Reshaping a nanobody against a VapC ribonuclease

The target is a bacterial PIN domain ribonuclease of the VapC toxin family. The site is a mostly helical surface, with small and hydrophobic side chains bordered by charged ones and by exposed loop backbone. All structures and outcomes here are computed rather than measured, so real binding may differ.

Target sequence: MTAVVDASAVMALMLGETGADTVAGIIRGSRMSAVNVSECCARGVERGASADAVLAILESYEITVVPFDLSYAIEAARLREPTRGQGASLGDRACLALARVQRLPMYTSDRRLADIDAGLAIDIRLIR

Starting nanobody: QVQLVETGGGLVQPGGSLRLSCTASGFTFSDSWMYWVRQAPGKGLEWLSGIFGSGGIKSYARSVKGRFTISRDNAKNTLYLQMNSLQPDDTAVYFCVKLEVNRGTKRMTEYWGQGTQVTVSS

Computed backbone of the complex, before any changes:
């Protein structure tokens, strides 16, 4: 089954955090917004890696990068109010937008996102 | 202590081939995240190709895909870069790099070899 992953899920796999085994089980062929790819690479740079090395690791996981085009940007904007109570960032809303548009489950370590209104029809799964 | 030593550079004519080697010590080689980068004169670093994890999954920059092949020999603790169809703009110092991910501290550290010169000129 194809899934969407956010930066927190991918970083858990990369760093061996709790939930890494869950992510390992779904990461091959998963989809990731280009915005979340940027977040992963930035977190790697902050930790001492080059951005290109982190991107290559993401490619080794066989992740499909989905461009963040105008239609996804507008969808992310429409998600601002419904996710305001959870404090969802642009990166969070880019991931939610991808999951919603493509009707795919989303994996995250962020418990705040699990409380998003079921009326949004987004299947949000915690990795732990 | 992590040590990486590149060999196999040299002068080659356009259209030619070279095989670079990177001999590694001081870490568990077979499950490492390793890659090649190059630096042309007066230019920034360019990531080229990596081999990642115990599964040996490979990745290539668009600029070298189809011409370069990364591989490793775990018995010899050696990473390779086979470079074919070389052109003058492939002239650079080529570096072998190991990415260490410390899962306890969450730090990432790049260990670099000293580099080997590749010159493509008629």
């Amino acid at each position: 089954m194809t899934a969407v992953v956010d930066a927190s899920a991918v970083m858990a796999l990369m760093l061996g955090e709790t939930g890494a085994d869950t992510v390992a089980g779904i990461i091959r062929g998963s989809r990731m917004s280009a915005v979340n790819v940027s977040e992963c690479c930035a977190r790697g740079v902050e930790r001492g890696a080059s951005a290109d090395a982190v991107l290559a690791i993401l490619e080794s996981y066989e992740i499909t990068v989905v461009p963040f085009d105008l239609s996804y940007a507008i969808e992310a904007a429409r998600l601002r109010e419904p996710t305001r109570g959870q404090g969802a960032s642009l990166g969070d809303r880019a991931c939610l937008a991808l999951a919603r548009v493509q009707r795919l489950p989303m994996y995250t370590s962020d418990r705040r996102l699990a409380d998003i209104d079921a009326g949004l029809a987004i299947d949000i799964r915690l990795i732990r | 202590q992590v040590q990486l030593v590149e060999t196999g550079g040299g002068l080659v004519q356009p259209g030619g081939s070279l095989r670079l080697s990177c001999t590694a010590s001081g870490f568990t080689f077979s499950d490492s995240w390793m890659y090649w980068v190059r630096q042309a004169p007066g230019k920034g670093l360019e990531w080229l190709s990596g081999i990642f994890g115990s599964g040996g999954i490979k990745s290539y920059a668009r600029s070298v895909k189809g011409r370069f092949t990364i591989s490793r020999d775990n018995a010899k603790n050696t990473l390779y870069l086979q470079m074919n169809s070389l052109q003058p703009d492939d002239t650079a110092v080529y570096f072998c790099v190991k990415l260490e991910v410390n899962r306890g501290t969450k730090r990432m550290t790049e260990y670099w070899g000293q580099g080997t010169q590749v010159t493509v000129s008629s």

Numbering runs sequentially along each chain, without an antibody scheme. At the start, the binder's CDR3 loop covers target M14 to E17 and R47 to S50, while CDR1, CDR2 and framework residue W47 meet the target helix running from D52 to S60. Each mutant is made from the best design so far, which we call the reference, and compared with it.

We begin with W33F+F52L. Binder W33, in CDR1, lies against target M14 and I57, and binder F52, in CDR2, against target A56, I57 and S60. The pair produces about the same predicted binding as the reference and is not kept. F33 retains both partners and adds target Y61, while L52 shifts to target S60 and Y61. This patch seems to tolerate some reshuffling of hydrophobic side chains.

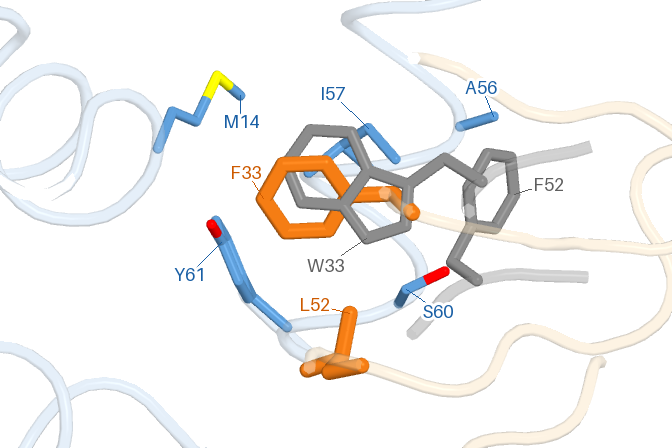
W33F+F52L, with old side chains in gray, new ones in orange, and target M14, A56, I57, S60 and Y61 in blue. Only one of the repeated predictions is pictured each time, with dashes for its possible hydrogen bonds; a bond that most other predictions lack is treated as absent in the text.

K58T changes a CDR2 residue that has no steady contact with the target. The model says it leaves the interface about as strong, so the reference stands. The threonine finds no partner either, which probably explains the indifference.

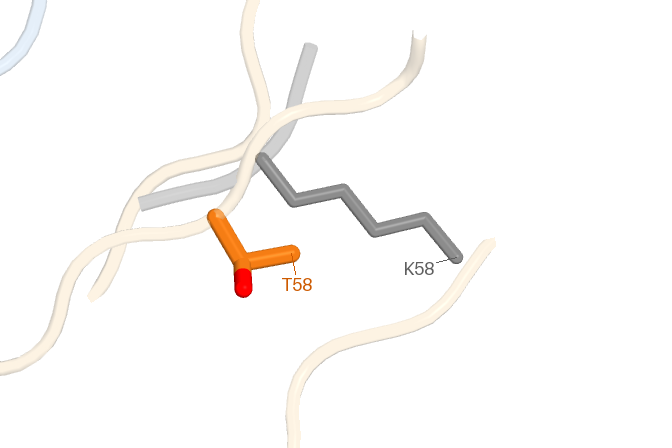
K58T in the binder, with no target residue near enough to be drawn.

V101I+M108F alters CDR3. Binder V101 touches target L15, and binder M108 sits among target M14, G44, R47, G48 and A49, with a main-chain hydrogen bond to R47. The pair improves predicted binding and becomes the reference. F108 keeps all of the methionine's contacts and adds target L15, whereas I101 only grazes target M14 and L15. A rigid ring plausibly fills this glycine-lined hollow better than a flexible chain, though the two changes cannot be credited separately.

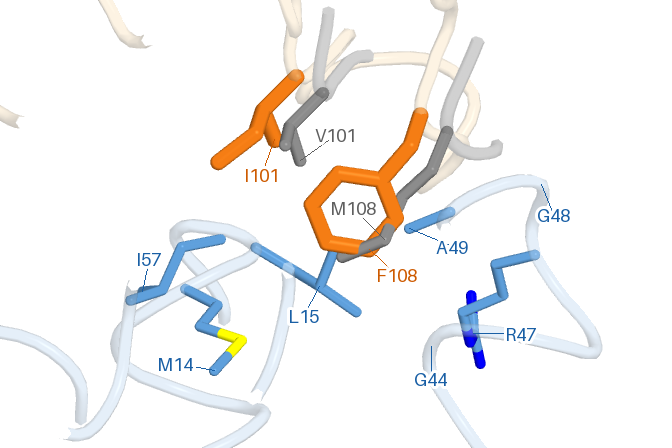
V101I+M108F beside target M14, L15, G44, R47, G48 and A49.

In Y35K+R103K, binder Y35 starts out against target A53, while binder R103 lies over target L15 and G16 and hydrogen bonds to the M14 backbone. Association is predicted to be strongly disfavored relative to the reference. Both lysines make only glancing contact, and binder K106 trades its salt bridge with target E17 for a hydrogen bond to the L15 backbone. Placing a charge where a ring met a nonpolar surface may be costly, as may losing the arginine's contacts.

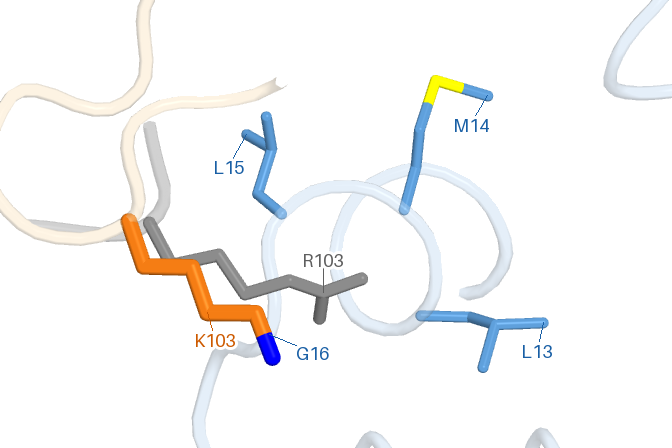
R103K beside target L13, M14, L15 and G16.

F52R+F108Y replaces two binder phenylalanines, one now resting on target A56 and the other in the hollow between target M14 and A49. In the prediction, this mutant falls far short of the reference. It has no reliable placement on the target, so there are no new contacts to read. Either a charge against the helix or a hydroxyl in the hollow could be responsible.

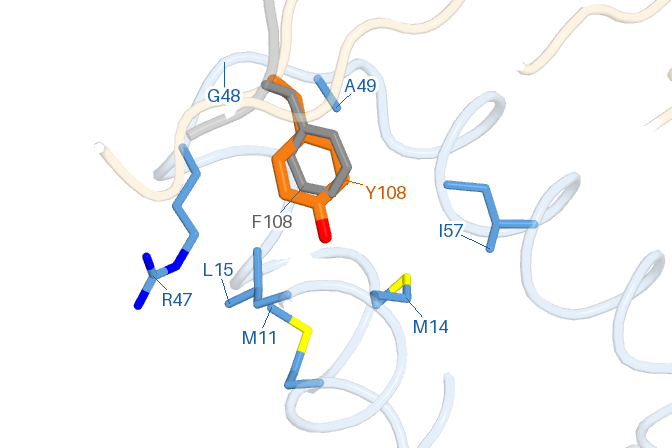
F108Y with target M11, M14, L15, R47, G48 and A49.

L99M+F108M changes binder L99, which just brushes target A49, A53 and I57, and returns the ring in the hollow to methionine. This produces much looser predicted binding than the reference. M99 settles against target A49 and I57, but M108 lacks the ring's contacts with target G44 and G48. Poorer filling of the hollow is a reasonable explanation, although the change at 99 may also contribute.

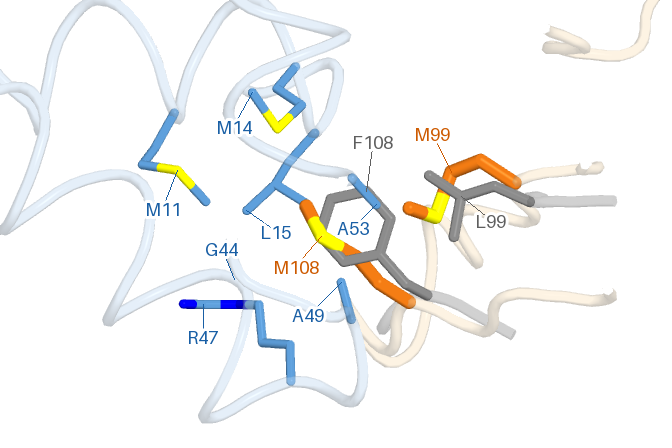
L99M+F108M near target M14, L15, G44, R47, A49 and A53.

W33Y changes the binder tryptophan that, in this reference, touches target I57 and S60. The model says the interface holds about equally well, and the change is not kept. Y33 retains only the contact with target I57, suggesting that the larger ring adds little. Binder K106 again loses its salt bridge with target E17, here at no evident cost.

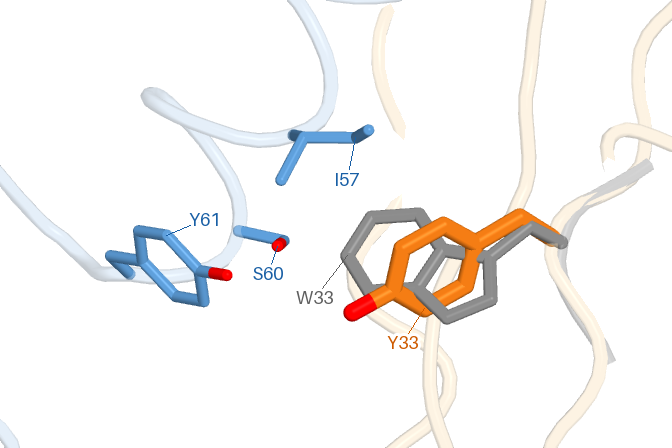
W33Y next to target I57, S60 and Y61.

I57W+F108Y changes the binder's own I57, which leans on target S60, together with the phenylalanine in the hollow. The pair greatly weakens predicted binding, and the model cannot settle on a complex. Both mutants with Y108 have now fared badly, which casts suspicion on the hydroxyl, but each carries another change.

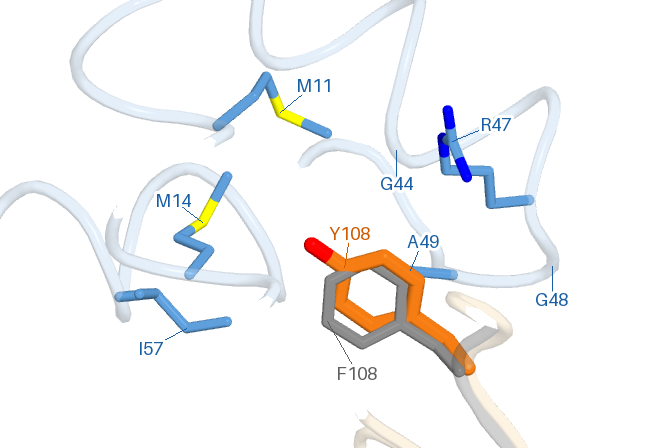
F108Y among target M11, M14, G44, R47, G48 and A49.

In S32A+I57R, binder S32 has no steady target contact to begin with, and binder I57 touches target S60. Predicted association is favored over the reference, and both changes are carried forward. A32 makes no steady contact either, R57 still lies against target S60, and binder S59 picks up target A56. These contacts do not explain the gain well, though a long, positive side chain may suit an edge near target E59 and E62.

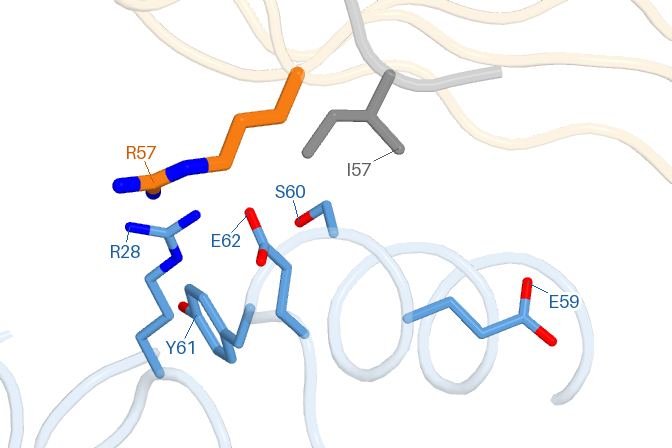
I57R with target R28, E59, S60, Y61 and E62.

R103D+K106W takes us back to CDR3. Binder R103 covers target L15 and G16, while binder K106 lies along target L15 and E17 and makes backbone-mediated hydrogen bonds with L15 and R47. The mutant is computed to underperform the reference by a wide margin. D103 scarcely reaches L15, W106 keeps the lysine's contacts except the bond to L15, and binder R107 lets go of target E46 and R47. Swapping two positive charges for an acid and a ring probably suits the neighborhood of target E17 poorly.

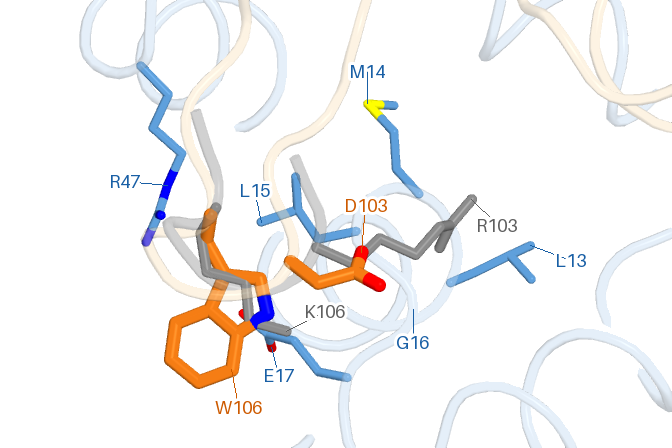
R103D+K106W beside target L13 to E17 and R47.

L99F puts a ring in place of the binder leucine that lightly touches target A49, A53 and I57. It produces much looser predicted binding than the reference. F99 now presses on all three, but binder W33, S59 and I101 lose contact with target M14, A56 and L15, respectively. The extra bulk may prop the surfaces apart, which would also fit the earlier M99 mutant. Closer packing at one position need not make a better interface.

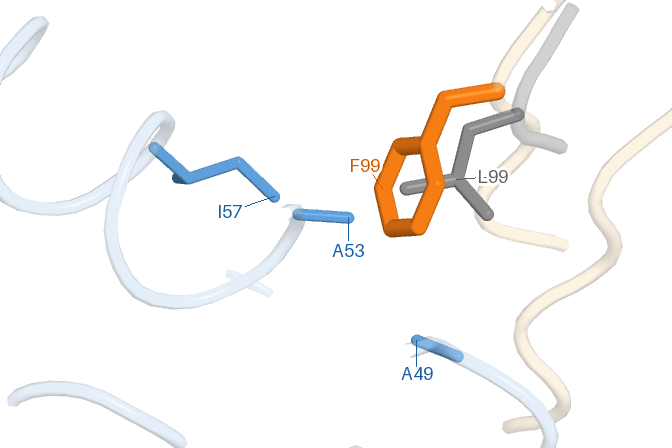
L99F facing target A49, A53 and I57.

W33D puts a small acid in place of the binder tryptophan, currently against target M14 and I57. The model says this strengthens the interface, and it becomes the reference. D33 itself has no steady target contact. However, binder Y35 gains a hydrogen bond to the target A53 backbone and a contact with A56, and binder W47 exchanges target A56 for S50, while the bond from binder S59 to target E59 is lost. Removing the ring may let the neighbors seat differently on the helix, in a way that phenylalanine and tyrosine do not allow.

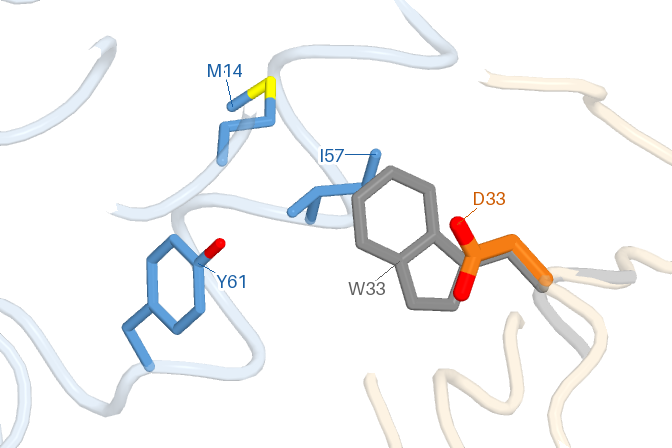
W33D with target M14, I57 and Y61.

I101H+F108V changes binder I101, which skims target M14, L15 and I57, and binder F108, which now also reaches target V54 in its hollow. Association is predicted to be heavily disfavored relative to the reference, and no dependable complex emerges. Valine is probably too short to fill the space, though the histidine may share the blame.

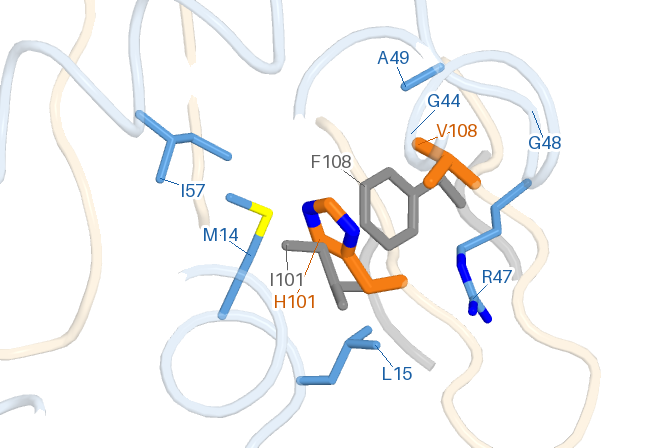
I101H+F108V laid onto the reference pose, with target M14, L15, G44, R47, G48, A49 and I57.

Y35R+F108H replaces the binder tyrosine that engages target A53 and A56, along with the ring between target M14 and A49. The computed standing is far below the reference, and the placement is too uncertain to interpret. Both changes bring more polar groups to largely nonpolar surfaces, where the cost of shedding water may go unrepaid.

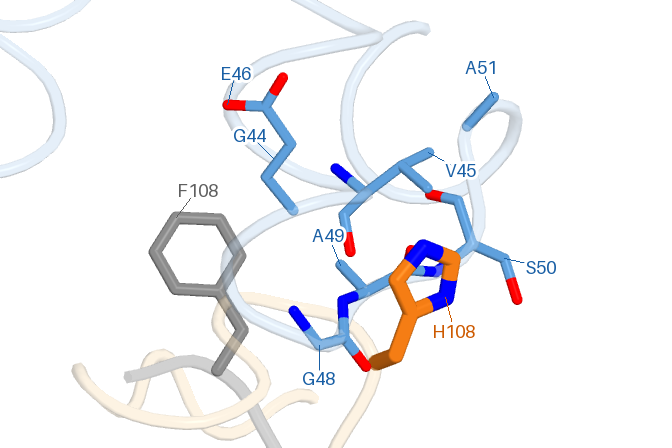
F108H laid onto the reference pose, near target G44, E46, G48, A49 and S50.

R57Y changes the binder arginine that now hydrogen bonds to target S60 and lies against S60 and Y61. It weakens predicted binding sharply. The tyrosine turns to target R28 instead, touching it and forming a hydrogen bond, while binder Y35 loses target A53 and binder W47 loses target S50. The new interaction seems to come at the expense of the fit along the helix.

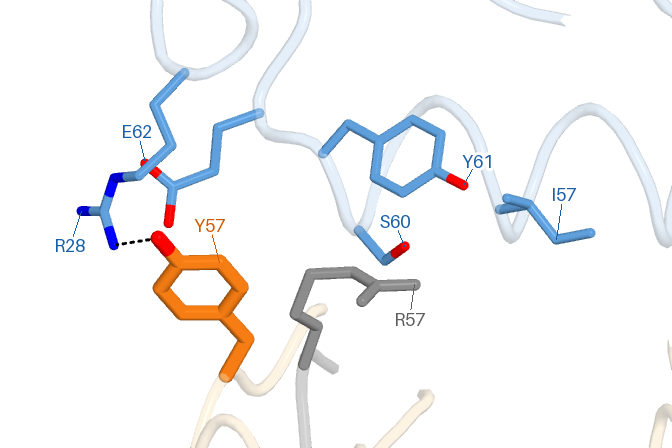
R57Y among target R28, I57, S60, Y61 and E62.

R57L+F108T replaces that same arginine on target S60 and Y61, plus the binder phenylalanine in the hollow. The pair produces far looser predicted binding than the reference, with no trustworthy pose. Leucine cannot make the arginine's side-chain hydrogen bond, and threonine is small and polar, so both ends of the interface may suffer.

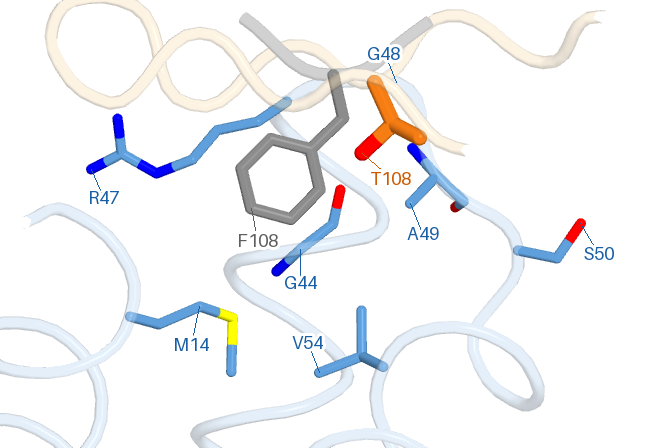
F108T laid onto the reference pose, with target M14, G44, R47, G48, A49 and V54.

R57I restores the binder's original residue in place of the arginine on target S60 and Y61. The model says this weakens the interface, though less severely than tyrosine does. The isoleucine hardly reaches S60, and binder Y35 and W47 again lose target A53 and S50. Because A32 stays in place, this mutant isolates a predicted benefit of arginine, at least in the present background.

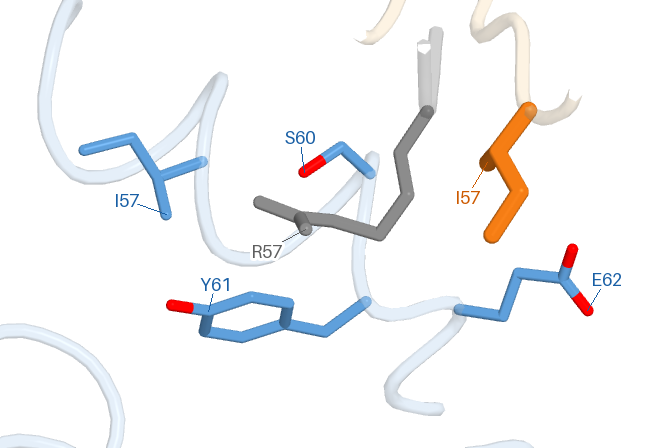
R57I beside target I57, S60, Y61 and E62.

D33Y+S54P changes two binder residues that have no steady target contact. Predicted association is disfavored relative to the reference. Y33 touches target I57, P54 stays free, and binder R57 and S59 gain polar bonds to target E62 and E59. Yet binder Y35 and W47 lose the very contacts that appear with W33D. That fits the idea that a ring at 33 hinders their seating, although the proline's effect is not separated out.

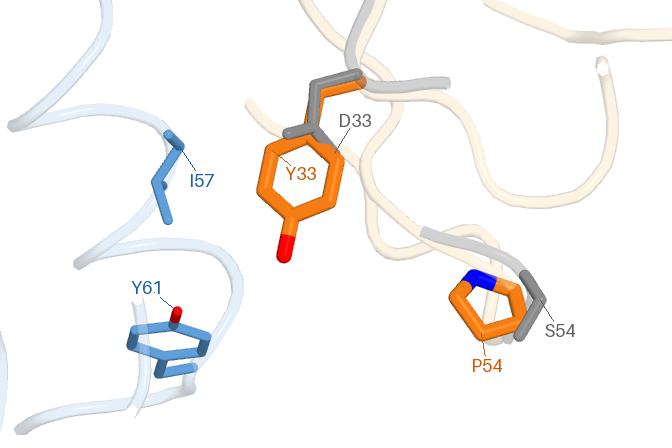
D33Y+S54P with target I57 and Y61.

The best design overall is therefore S32A+W33D+I57R+V101I+M108F. It is predicted to bind far better than the starting nanobody, and its interface is modelled with confidence.

Final sequence: QVQLVETGGGLVQPGGSLRLSCTASGFTFSDADMYWVRQAPGKGLEWLSGIFGSGGRKSYARSVKGRFTISRDNAKNTLYLQMNSLQPDDTAVYFCVKLEINRGTKRFTEYWGQGTQVTVSS

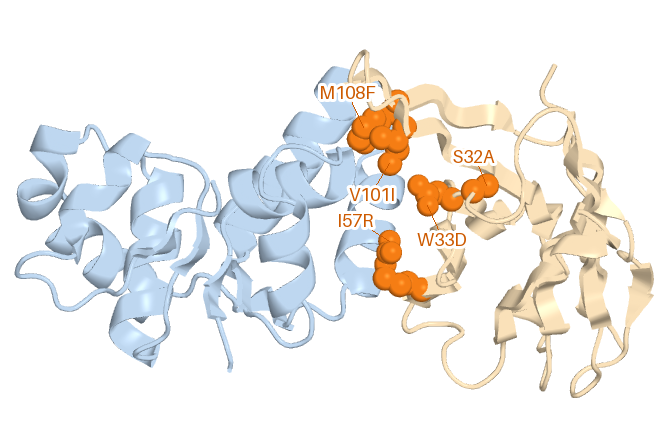
The final complex, with the target in pale blue, the binder in pale orange and side chains that differ from the start as orange spheres.

The predictions favor a binder that holds both ends of this site. At one end, they favor phenylalanine at 108, filling the hollow formed by target M14, L15, G44, R47 to A49 and V54. Around it, binder R103 and K106 keep positive side chains near target L15 to E17, and binder R107 and E110 hydrogen bond to the target backbone at E46, R47 and S50. At the other end, they favor arginine at 57, against target S60 and Y61. In between, binder Y35, W47 and F52 lay aromatic rings along the helix, apparently helped by a small aspartate at 33.

The clearest things to avoid, on the evidence of single changes, are phenylalanine at binder position 99 and tyrosine or isoleucine at 57. Paired changes also argue, less directly, against smaller or more polar residues at 108, a positive charge at 35, and stripping the positive charges from 103 and 106. Throughout, the predictions favor side chains that let their neighbors fit, even when they touch less of the target themselves.